The target is FliL, a flagellar protein from Azospirillum sp. TSO22-1, and the sequence used may be just one domain of it. The site is a helical surface rich in arginine, bordered by loops that carry both charges. The binder is a nanobody. Its structures and its changes in binding are all computed, and none is measured at the bench.

Target sequence: MYQRATQQKRIVTMMGARGNFAALPEMELNLGGARSMDLKVTLELKPRASAEVADRYSRRIIDRLYDDIRQHEPEELLGPGSASLVKRSVARAVRTETGQDMVKDVLIEKMLVK

Starting nanobody: QVQLVQSGGGLVQAGGSLRLSCAASVRLSSLSLMGWYRQAPGKQRELVADIYDDGEIVYADSGKGRFTISRDNAKNTVYLQMNRLKPEDTAVYYCHASRDDDFDDDAWGQGTQVTVSS

Backbone model:
């Protein structure tokens, strides 16, 4: 029924279709120590939420997300629970910038430390 | 179906304090997220504060340093303590709760007016 993190491949296949989803621009986070993380997420929106609103705010959402994630130590972003931490940060950035609780789930398409 | 009943609010002079309360119809431990939002006339509803089931707390910039979210599990109640209130804090404040990422089953309180006069 769900398993959204483990079903990411199916969700990625759907990304080209319009619906109640909004893809955020990919971002690169500097983690210190010559490390960085590439992060690409797609928002699954609640049924009544507007993808146009999410898209309109996408730049501001990304800017806030960048600031929020940088408050964590790099070890937290690399350890157990990092996916949950990232998803919470994304949903929070969306709520903060839009003023609306519009995210049903956050679909992580890429979370790569290099 | 989670029900949220708000209390508190009202009229206060700038610099004053108010505490908002939000009682849930279920145990707070069954909720993954609770928070406070506010909406001023003609504006979109904006986040004020979140508290997660693991105790993580996040504040929006507008109230950071002045507002405190807390919970009392025995009373199934979440609070927002608002200090050093400003006229810009005038809004209807809403309690929010969420139980599950896979369902659209968010609960909202009825709203309480906070009015800060100069």
């Amino acid at each position: 029924m769900y398993q959204r993190a483990t079903q990411q491949k199916r969700i990625v296949t759907m990304m080209g279709a319009r619906g109640n989803f909004a893809a955020l621009p990919e971002m690169e986070l500097n983690l210190g120590g010559a490390r960085s993380m590439d992060l690409k997420v797609t928002l699954e929106l609640k049924p009544r939420a507007s993808a146009e609103v999410a898209d309109r705010y996408s730049r501001r959402i990304i800017d806030r997300l960048y600031d929020d994630i940088r408050q964590h130590e790099p070890e937290e972003l690399l350890g157990p629970g990092s996916a949950s931490l990232v998803k919470r940060s994304v949903a929070r950035a969306v709520r903060t910038e839009t003023g609306q609780d519009m995210v049903k789930d956050v679909l992580i398409e890429k979370m790569l430390v290099k | 179906q989670v029900q949220l009943v708000q209390s508190g609010g009202g009229l206060v002079q700038a610099g004053g304090s108010l505490r908002l309360s939000c009682a849930a119809s279920v145990r707070l431990s069954s909720l993954s997220l609770m928070g406070w939002y506010r909406q001023a006339p003609g504006k979109q509803r904006e986040l004020v504060a979140d508290i997660y089931d693991d105790g993580e707390i996040v504040y929006a910039d507008s109230g950071k340093g002045r507002f405190t979210i807390s919970r009392d599990n025995a009373k199934n109640t979440v609070y927002l303590q608002m200090n050093r209130l400003k006229p810009e804090d005038t809004a209807v404040y809403y309690c929010h709760a969420s139980r599950d990422d896979d369902f659209d089953d968010d609960a909202w309180g009825q709203g309480t007016q906070v009015t800060v006069s100069s």

Residues are numbered sequentially along each chain, not by an antibody scheme. At the start, the nanobody's CDR2 loop forms salt bridges from Asp50 to target Arg95 and from Asp54 and Glu56 to target Arg88. Each design makes replacements in the parent sequence, the best nanobody so far, and is compared with it.

The first design combines Asp54→Tyr in CDR2 with Asp104→Glu in CDR3, and predicted binding is weaker. In the parent, these aspartates pair with target Arg88 and Arg48, respectively. Tyrosine gives up the charge, whereas glutamate holds it farther out. No reliable pose emerges, and either change could be responsible.

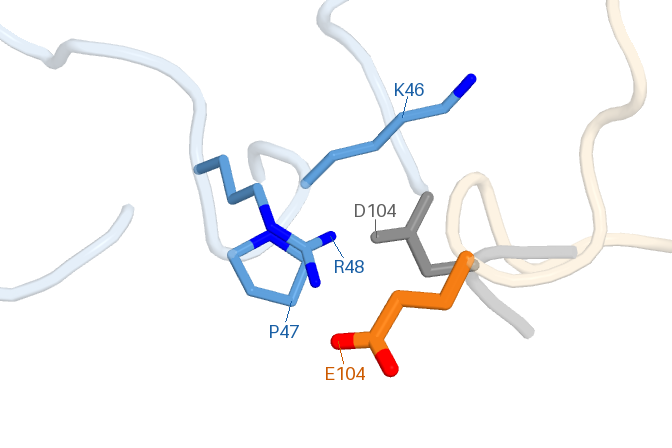
Asp104→Glu, overlaid on the parent's pose near target Lys46, Pro47 and Arg48, with the old side chain gray, the new one orange and target residues blue. Dashes in these pictures mark polar contacts in a single prediction; the description keeps to bonds found in a majority of the models.

Asp53→Tyr, in CDR2, is disfavored by the calculation. The aspartate only grazes target Arg88, and the tyrosine design has no dependable placement. So slight a contact does not explain the result, though a negative charge may be useful near this arginine.

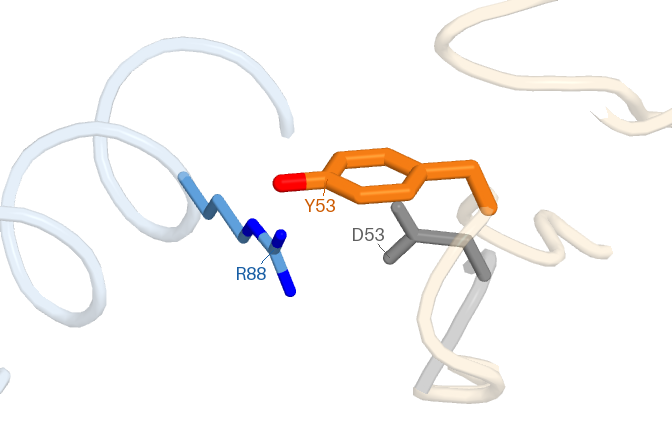
Asp53→Tyr beside target Arg88.

Ile57→Thr in CDR2, together with Phe103→Tyr in CDR3, is predicted to boost binding. Position 57 makes no lasting contact before or after, but Tyr103 lies against target Lys46 and Lys104, where phenylalanine had no steady partner. The whole pose shifts. Nanobody Gln44 gains a hydrogen bond to the backbone of target Thr98, and His96 meets target Asp101, while Tyr37 leaves target Arg95 and Asp104 loses its salt bridge to target Arg48. The gain cannot be assigned to either replacement, and both enter the parent sequence.

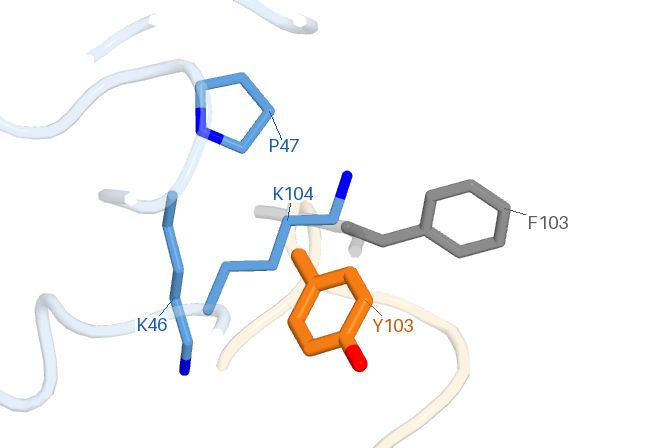
Phe103→Tyr near target Lys46, Pro47 and Lys104, with the earlier nanobody overlaid on the new pose.

With Tyr103→Ser and Asp106→Glu, both in CDR3, predicted binding is much weaker. Serine removes the ring that rests on the two target lysines. Asp106 bridges to target Lys46 while lying near the like charge of target Asp101, so a longer acid might upset that balance. The model offers no trustworthy pose to test the idea.

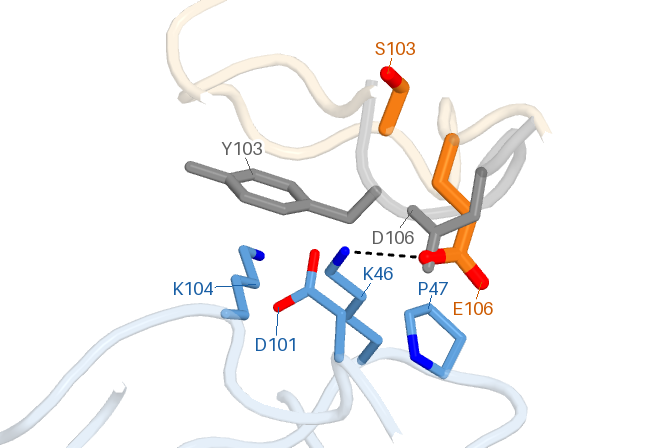
Tyr103→Ser and Asp106→Glu near target Lys46, Asp101 and Lys104.

Asp50→Gly is strongly disfavored by the calculation, and the nanobody finds no clear placement. Glycine has no side chain to sustain the salt bridge to target Arg95, which suggests that this pairing anchors the interface.

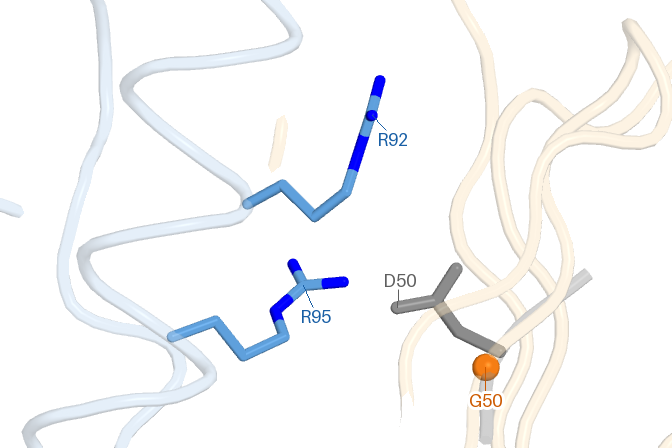
Asp50→Gly beside target Arg92 and Arg95.

Pairing Leu33→Ile in CDR1 with Tyr103→Lys is predicted to diminish binding sharply. Leu33 rests against target Arg95, and isoleucine branches closer to the backbone. Lys103 would bring a positive charge toward target Lys46 and Lys104. Poor fit and repulsion are both plausible, but the pose is too uncertain to tell.

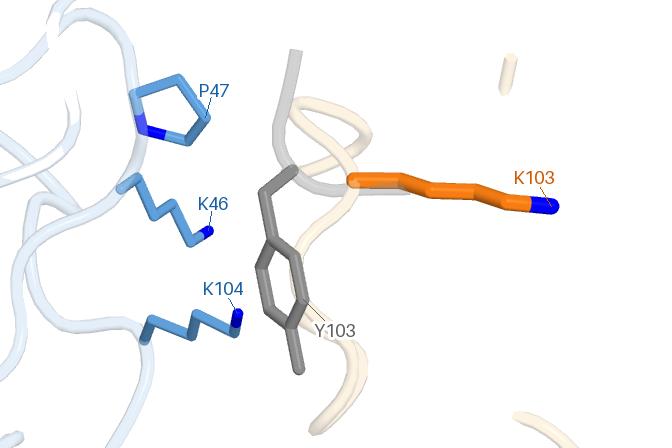
Tyr103→Lys near target Lys46, Pro47 and Lys104.

For Asp104→Glu with Asp106→Phe, predicted binding is again far weaker, with no settled pose. Asp104 now only brushes target Pro47 and Arg48. Phenylalanine at 106 would remove the repulsion from target Asp101 but also the salt bridge to target Lys46, perhaps the greater loss.

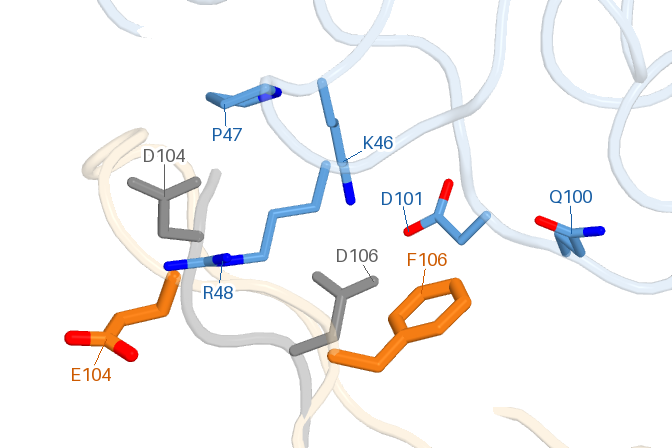
Asp104→Glu and Asp106→Phe, overlaid on the parent's pose near target Lys46, Arg48 and Asp101.

A design with Tyr52→Phe and Val58→Gly in CDR2, plus Tyr103→Ser, is favored by the calculation. Phe52 stays against target Arg88 but lacks the parent's hydrogen bond to target Arg95. Gly58 all but gives up valine's contact with target Arg92, and Ser103 has no steady partner. Meanwhile, nanobody Asp50 gains a salt bridge to target Arg92, and Ser98 a hydrogen bond to target Lys46. Removing the valine may give that arginine room to reach Asp50, although the replacements are not tested separately. All three carry forward, so the ring at 103 is dispensable in this setting.

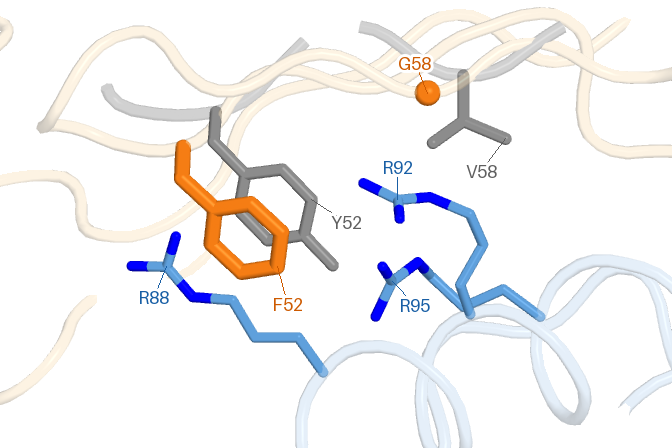
Tyr52→Phe and Val58→Gly beside target Arg88, Arg92 and Arg95.

Asp50→Arg with Thr57→Ser is predicted to diminish binding greatly, and no credible pose results. Thr57 scarcely reaches target Arg92, whereas Asp50 now pairs with both target Arg92 and Arg95. Reversing the charge between two arginines is the likelier cause.

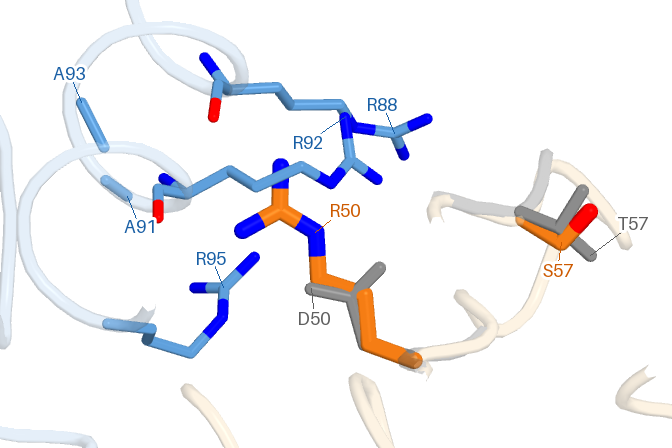
Asp50→Arg and Thr57→Ser, overlaid on the parent's pose near target Arg88, Arg92 and Arg95.

With Phe52→Tyr alone, predicted binding is stronger. The ring still lies against target Arg88, and the restored hydroxyl forms a hydrogen bond to target Arg95. Since that group is the only difference, tyrosine appears to suit the position by serving two arginines at once. This design becomes the parent sequence.

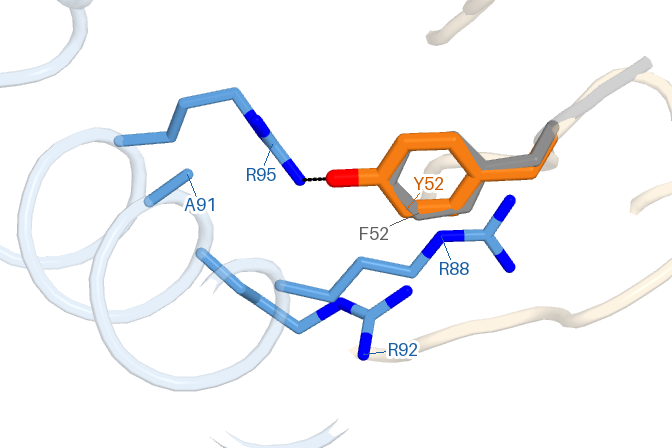
Phe52→Tyr near target Arg88, Arg92 and Arg95.

His96→Arg, in CDR3, leaves predicted binding essentially unchanged. Arginine keeps histidine's contact with target Asp101 and adds a salt bridge to it, but also comes close to target Lys46. Attraction and repulsion may cancel, and the parent retains histidine.

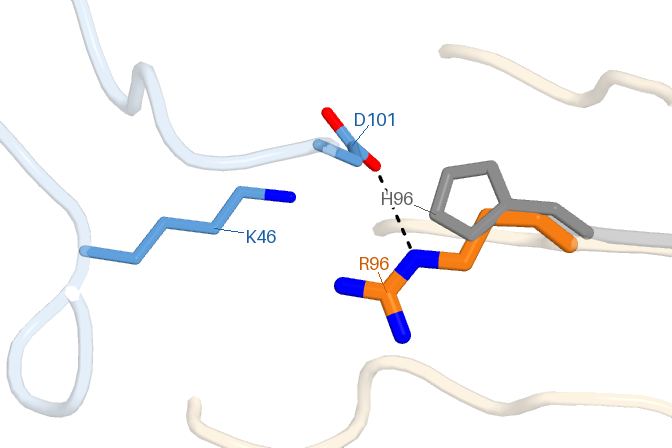
His96→Arg near target Lys46 and Asp101.

The combination of Tyr52→Gln, Glu56→Tyr and Thr57→Trp is heavily disfavored by the calculation. It removes both a ring and an acid from target Arg88, and adds bulk where threonine only skims target Arg92. Without a reliable pose, these effects cannot be separated.

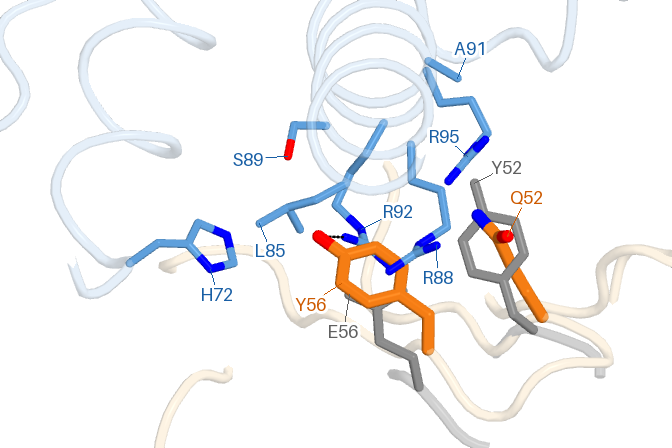
Tyr52→Gln and Glu56→Tyr near target His72, Arg88, Arg92 and Arg95.

Gly58→Gln is predicted to diminish binding. Glutamine lies against target Arg92 and forms a hydrogen bond to it, where glycine hardly made contact, but the salt bridge from nanobody Asp50 to that arginine disappears. A neutral partner seems to displace a more valuable charged one. The bridge was also absent with valine at 58, which supports leaving this space open.

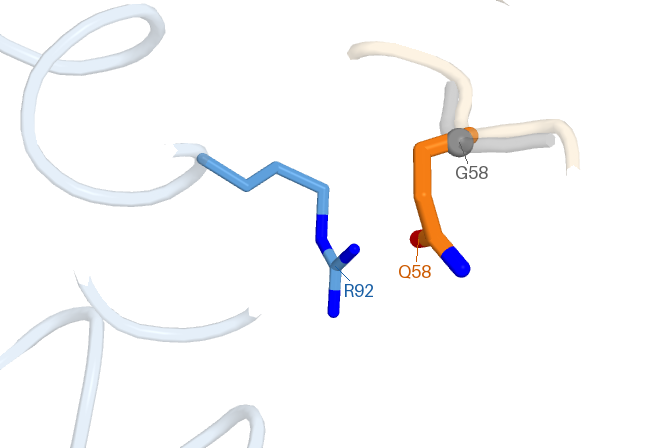
Gly58→Gln beside target Arg92.

Leu33→Tyr, Tyr52→His and Glu56→Pro together make predicted binding far weaker, and the placement is unresolved. The first two alter the side chains that meet target Arg95. Proline removes a salt bridge to target Arg88 and constrains the CDR2 backbone. Any of these could contribute.

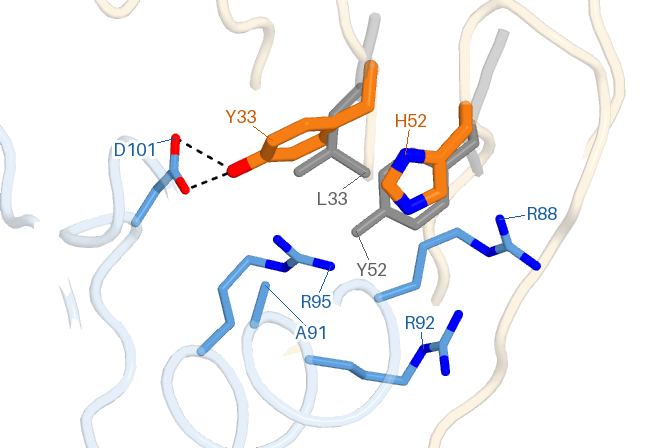
Leu33→Tyr and Tyr52→His near target Arg88, Arg95 and Asp101.

The calculation disfavors Leu33→Phe with Asp104→Gly. Phe33 keeps leucine's contact with target Arg95 and extends to target Asp101, to which nanobody His96 gains a hydrogen bond. Gly104, like the aspartate, only brushes target Lys46 and Pro47. These contacts do not account for the decline.

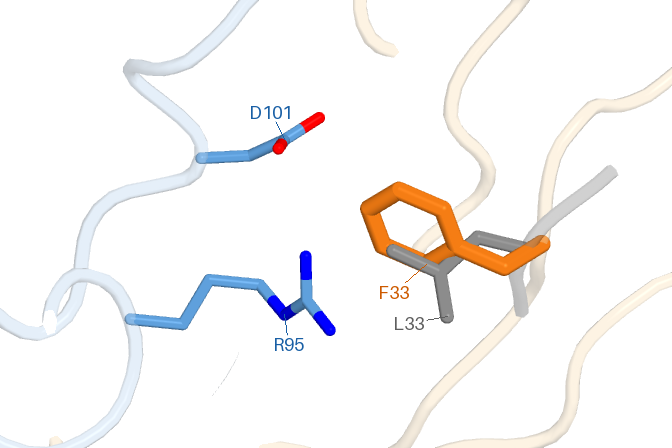
Leu33→Phe near target Arg95 and Asp101.

Glu56→Tyr, Thr57→Trp and Asp104→Met are predicted to diminish binding substantially. Tyr56 forms hydrogen bonds to target His72 and Arg92 and lies against target His72, Leu85 and Arg88. Met104 settles more closely against target Lys46 and Pro47, while Trp57 stays marginal. The salt bridge from position 56 to target Arg88 is gone, however, and the added neutral contacts may be poor compensation.

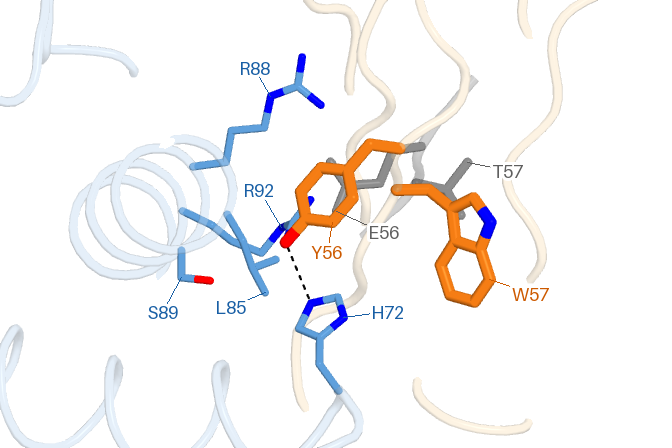
Glu56→Tyr and Thr57→Trp near target His72, Leu85, Arg88 and Arg92.

Predicted binding is much weaker with Tyr52→Phe, Gly58→Val and Asp106→Ser, which yield no convincing pose. The design drops the hydroxyl that reaches target Arg95, refills the space beside target Arg92 and removes the acid paired with target Lys46. The costs may add up.

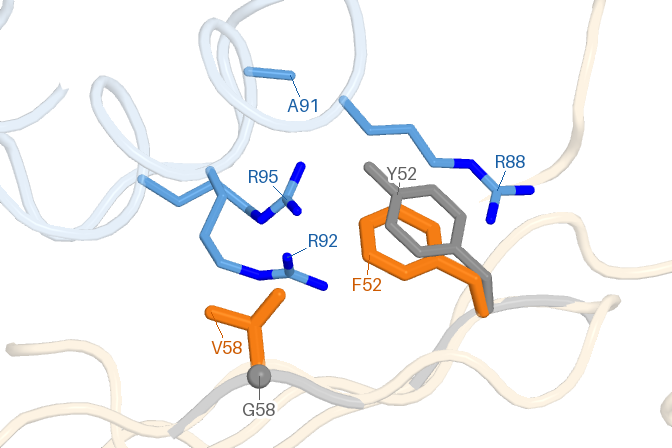
Tyr52→Phe and Gly58→Val, overlaid on the parent's pose near target Arg88, Arg92 and Arg95.

Asp50→Asn is strongly disfavored by the calculation, leaving no well-defined complex. Asparagine is close to aspartate in size and can form hydrogen bonds, but cannot make the salt bridges to target Arg92 and Arg95. Taken with the glycine and arginine designs, this points to the negative charge itself as the requirement.

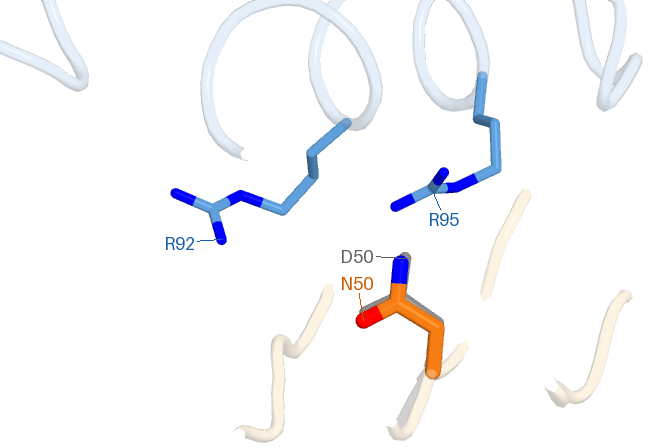
Asp50→Asn beside target Arg92 and Arg95.

A design with Tyr52→Arg, Gly58→Asp and Asp106→Asn has far weaker predicted binding and no dependable pose. Arg52 would put a positive charge among the target's arginines, and Asn106 cannot form a salt bridge to target Lys46. Asp58 could attract target Arg92, but might compete with nanobody Asp50 for it. The individual effects remain unknown.

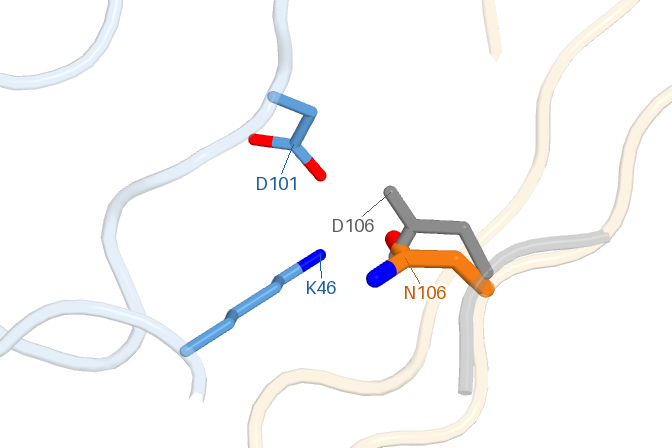
Asp106→Asn, overlaid on the parent's pose near target Lys46 and Asp101.

The best design overall is the one that restores Tyr52. It differs from the start by Ile57→Thr, Val58→Gly and Phe103→Ser, has a confidently modelled interface, and is predicted to bind much more strongly.

Final nanobody: QVQLVQSGGGLVQAGGSLRLSCAASVRLSSLSLMGWYRQAPGKQRELVADIYDDGETGYADSGKGRFTISRDNAKNTVYLQMNRLKPEDTAVYYCHASRDDDSDDDAWGQGTQVTVSS

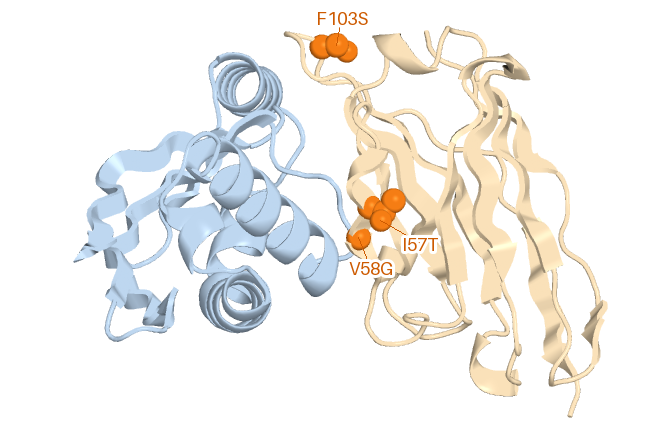
The final complex, with the target pale blue, the nanobody pale orange and the side chains that differ from the start as orange spheres.

The predictions favor a binder built around the target's Arg88, Arg92 and Arg95. The clearest preferences are for aspartate at nanobody position 50, pairing with the latter two, and tyrosine at 52, resting on the first and hydrogen bonding to the last. Glycine at 58 appears to leave room for this arrangement. With less direct evidence, they favor keeping the acids at 54 and 56 for target Arg88, leucine at 33 against target Arg95, and aspartate at 106 for target Lys46.

Around this core, the nanobody's His96 and Ser98 meet target Asp101, and its framework extends the modelled interface. Asp61 pairs with target Arg64, Leu47 lies against target Arg95 and Thr96, and Gln44 and Arg45 form hydrogen bonds to the target backbone from Glu97 to Gly99.

The predictions argue against neutralizing or reversing the charge at 50, crowding position 58, and introducing positive charge beside the target's basic residues. They also caution against trading a salt bridge for a larger neutral contact, since on this surface a design can touch more of the target and still be predicted to bind more weakly.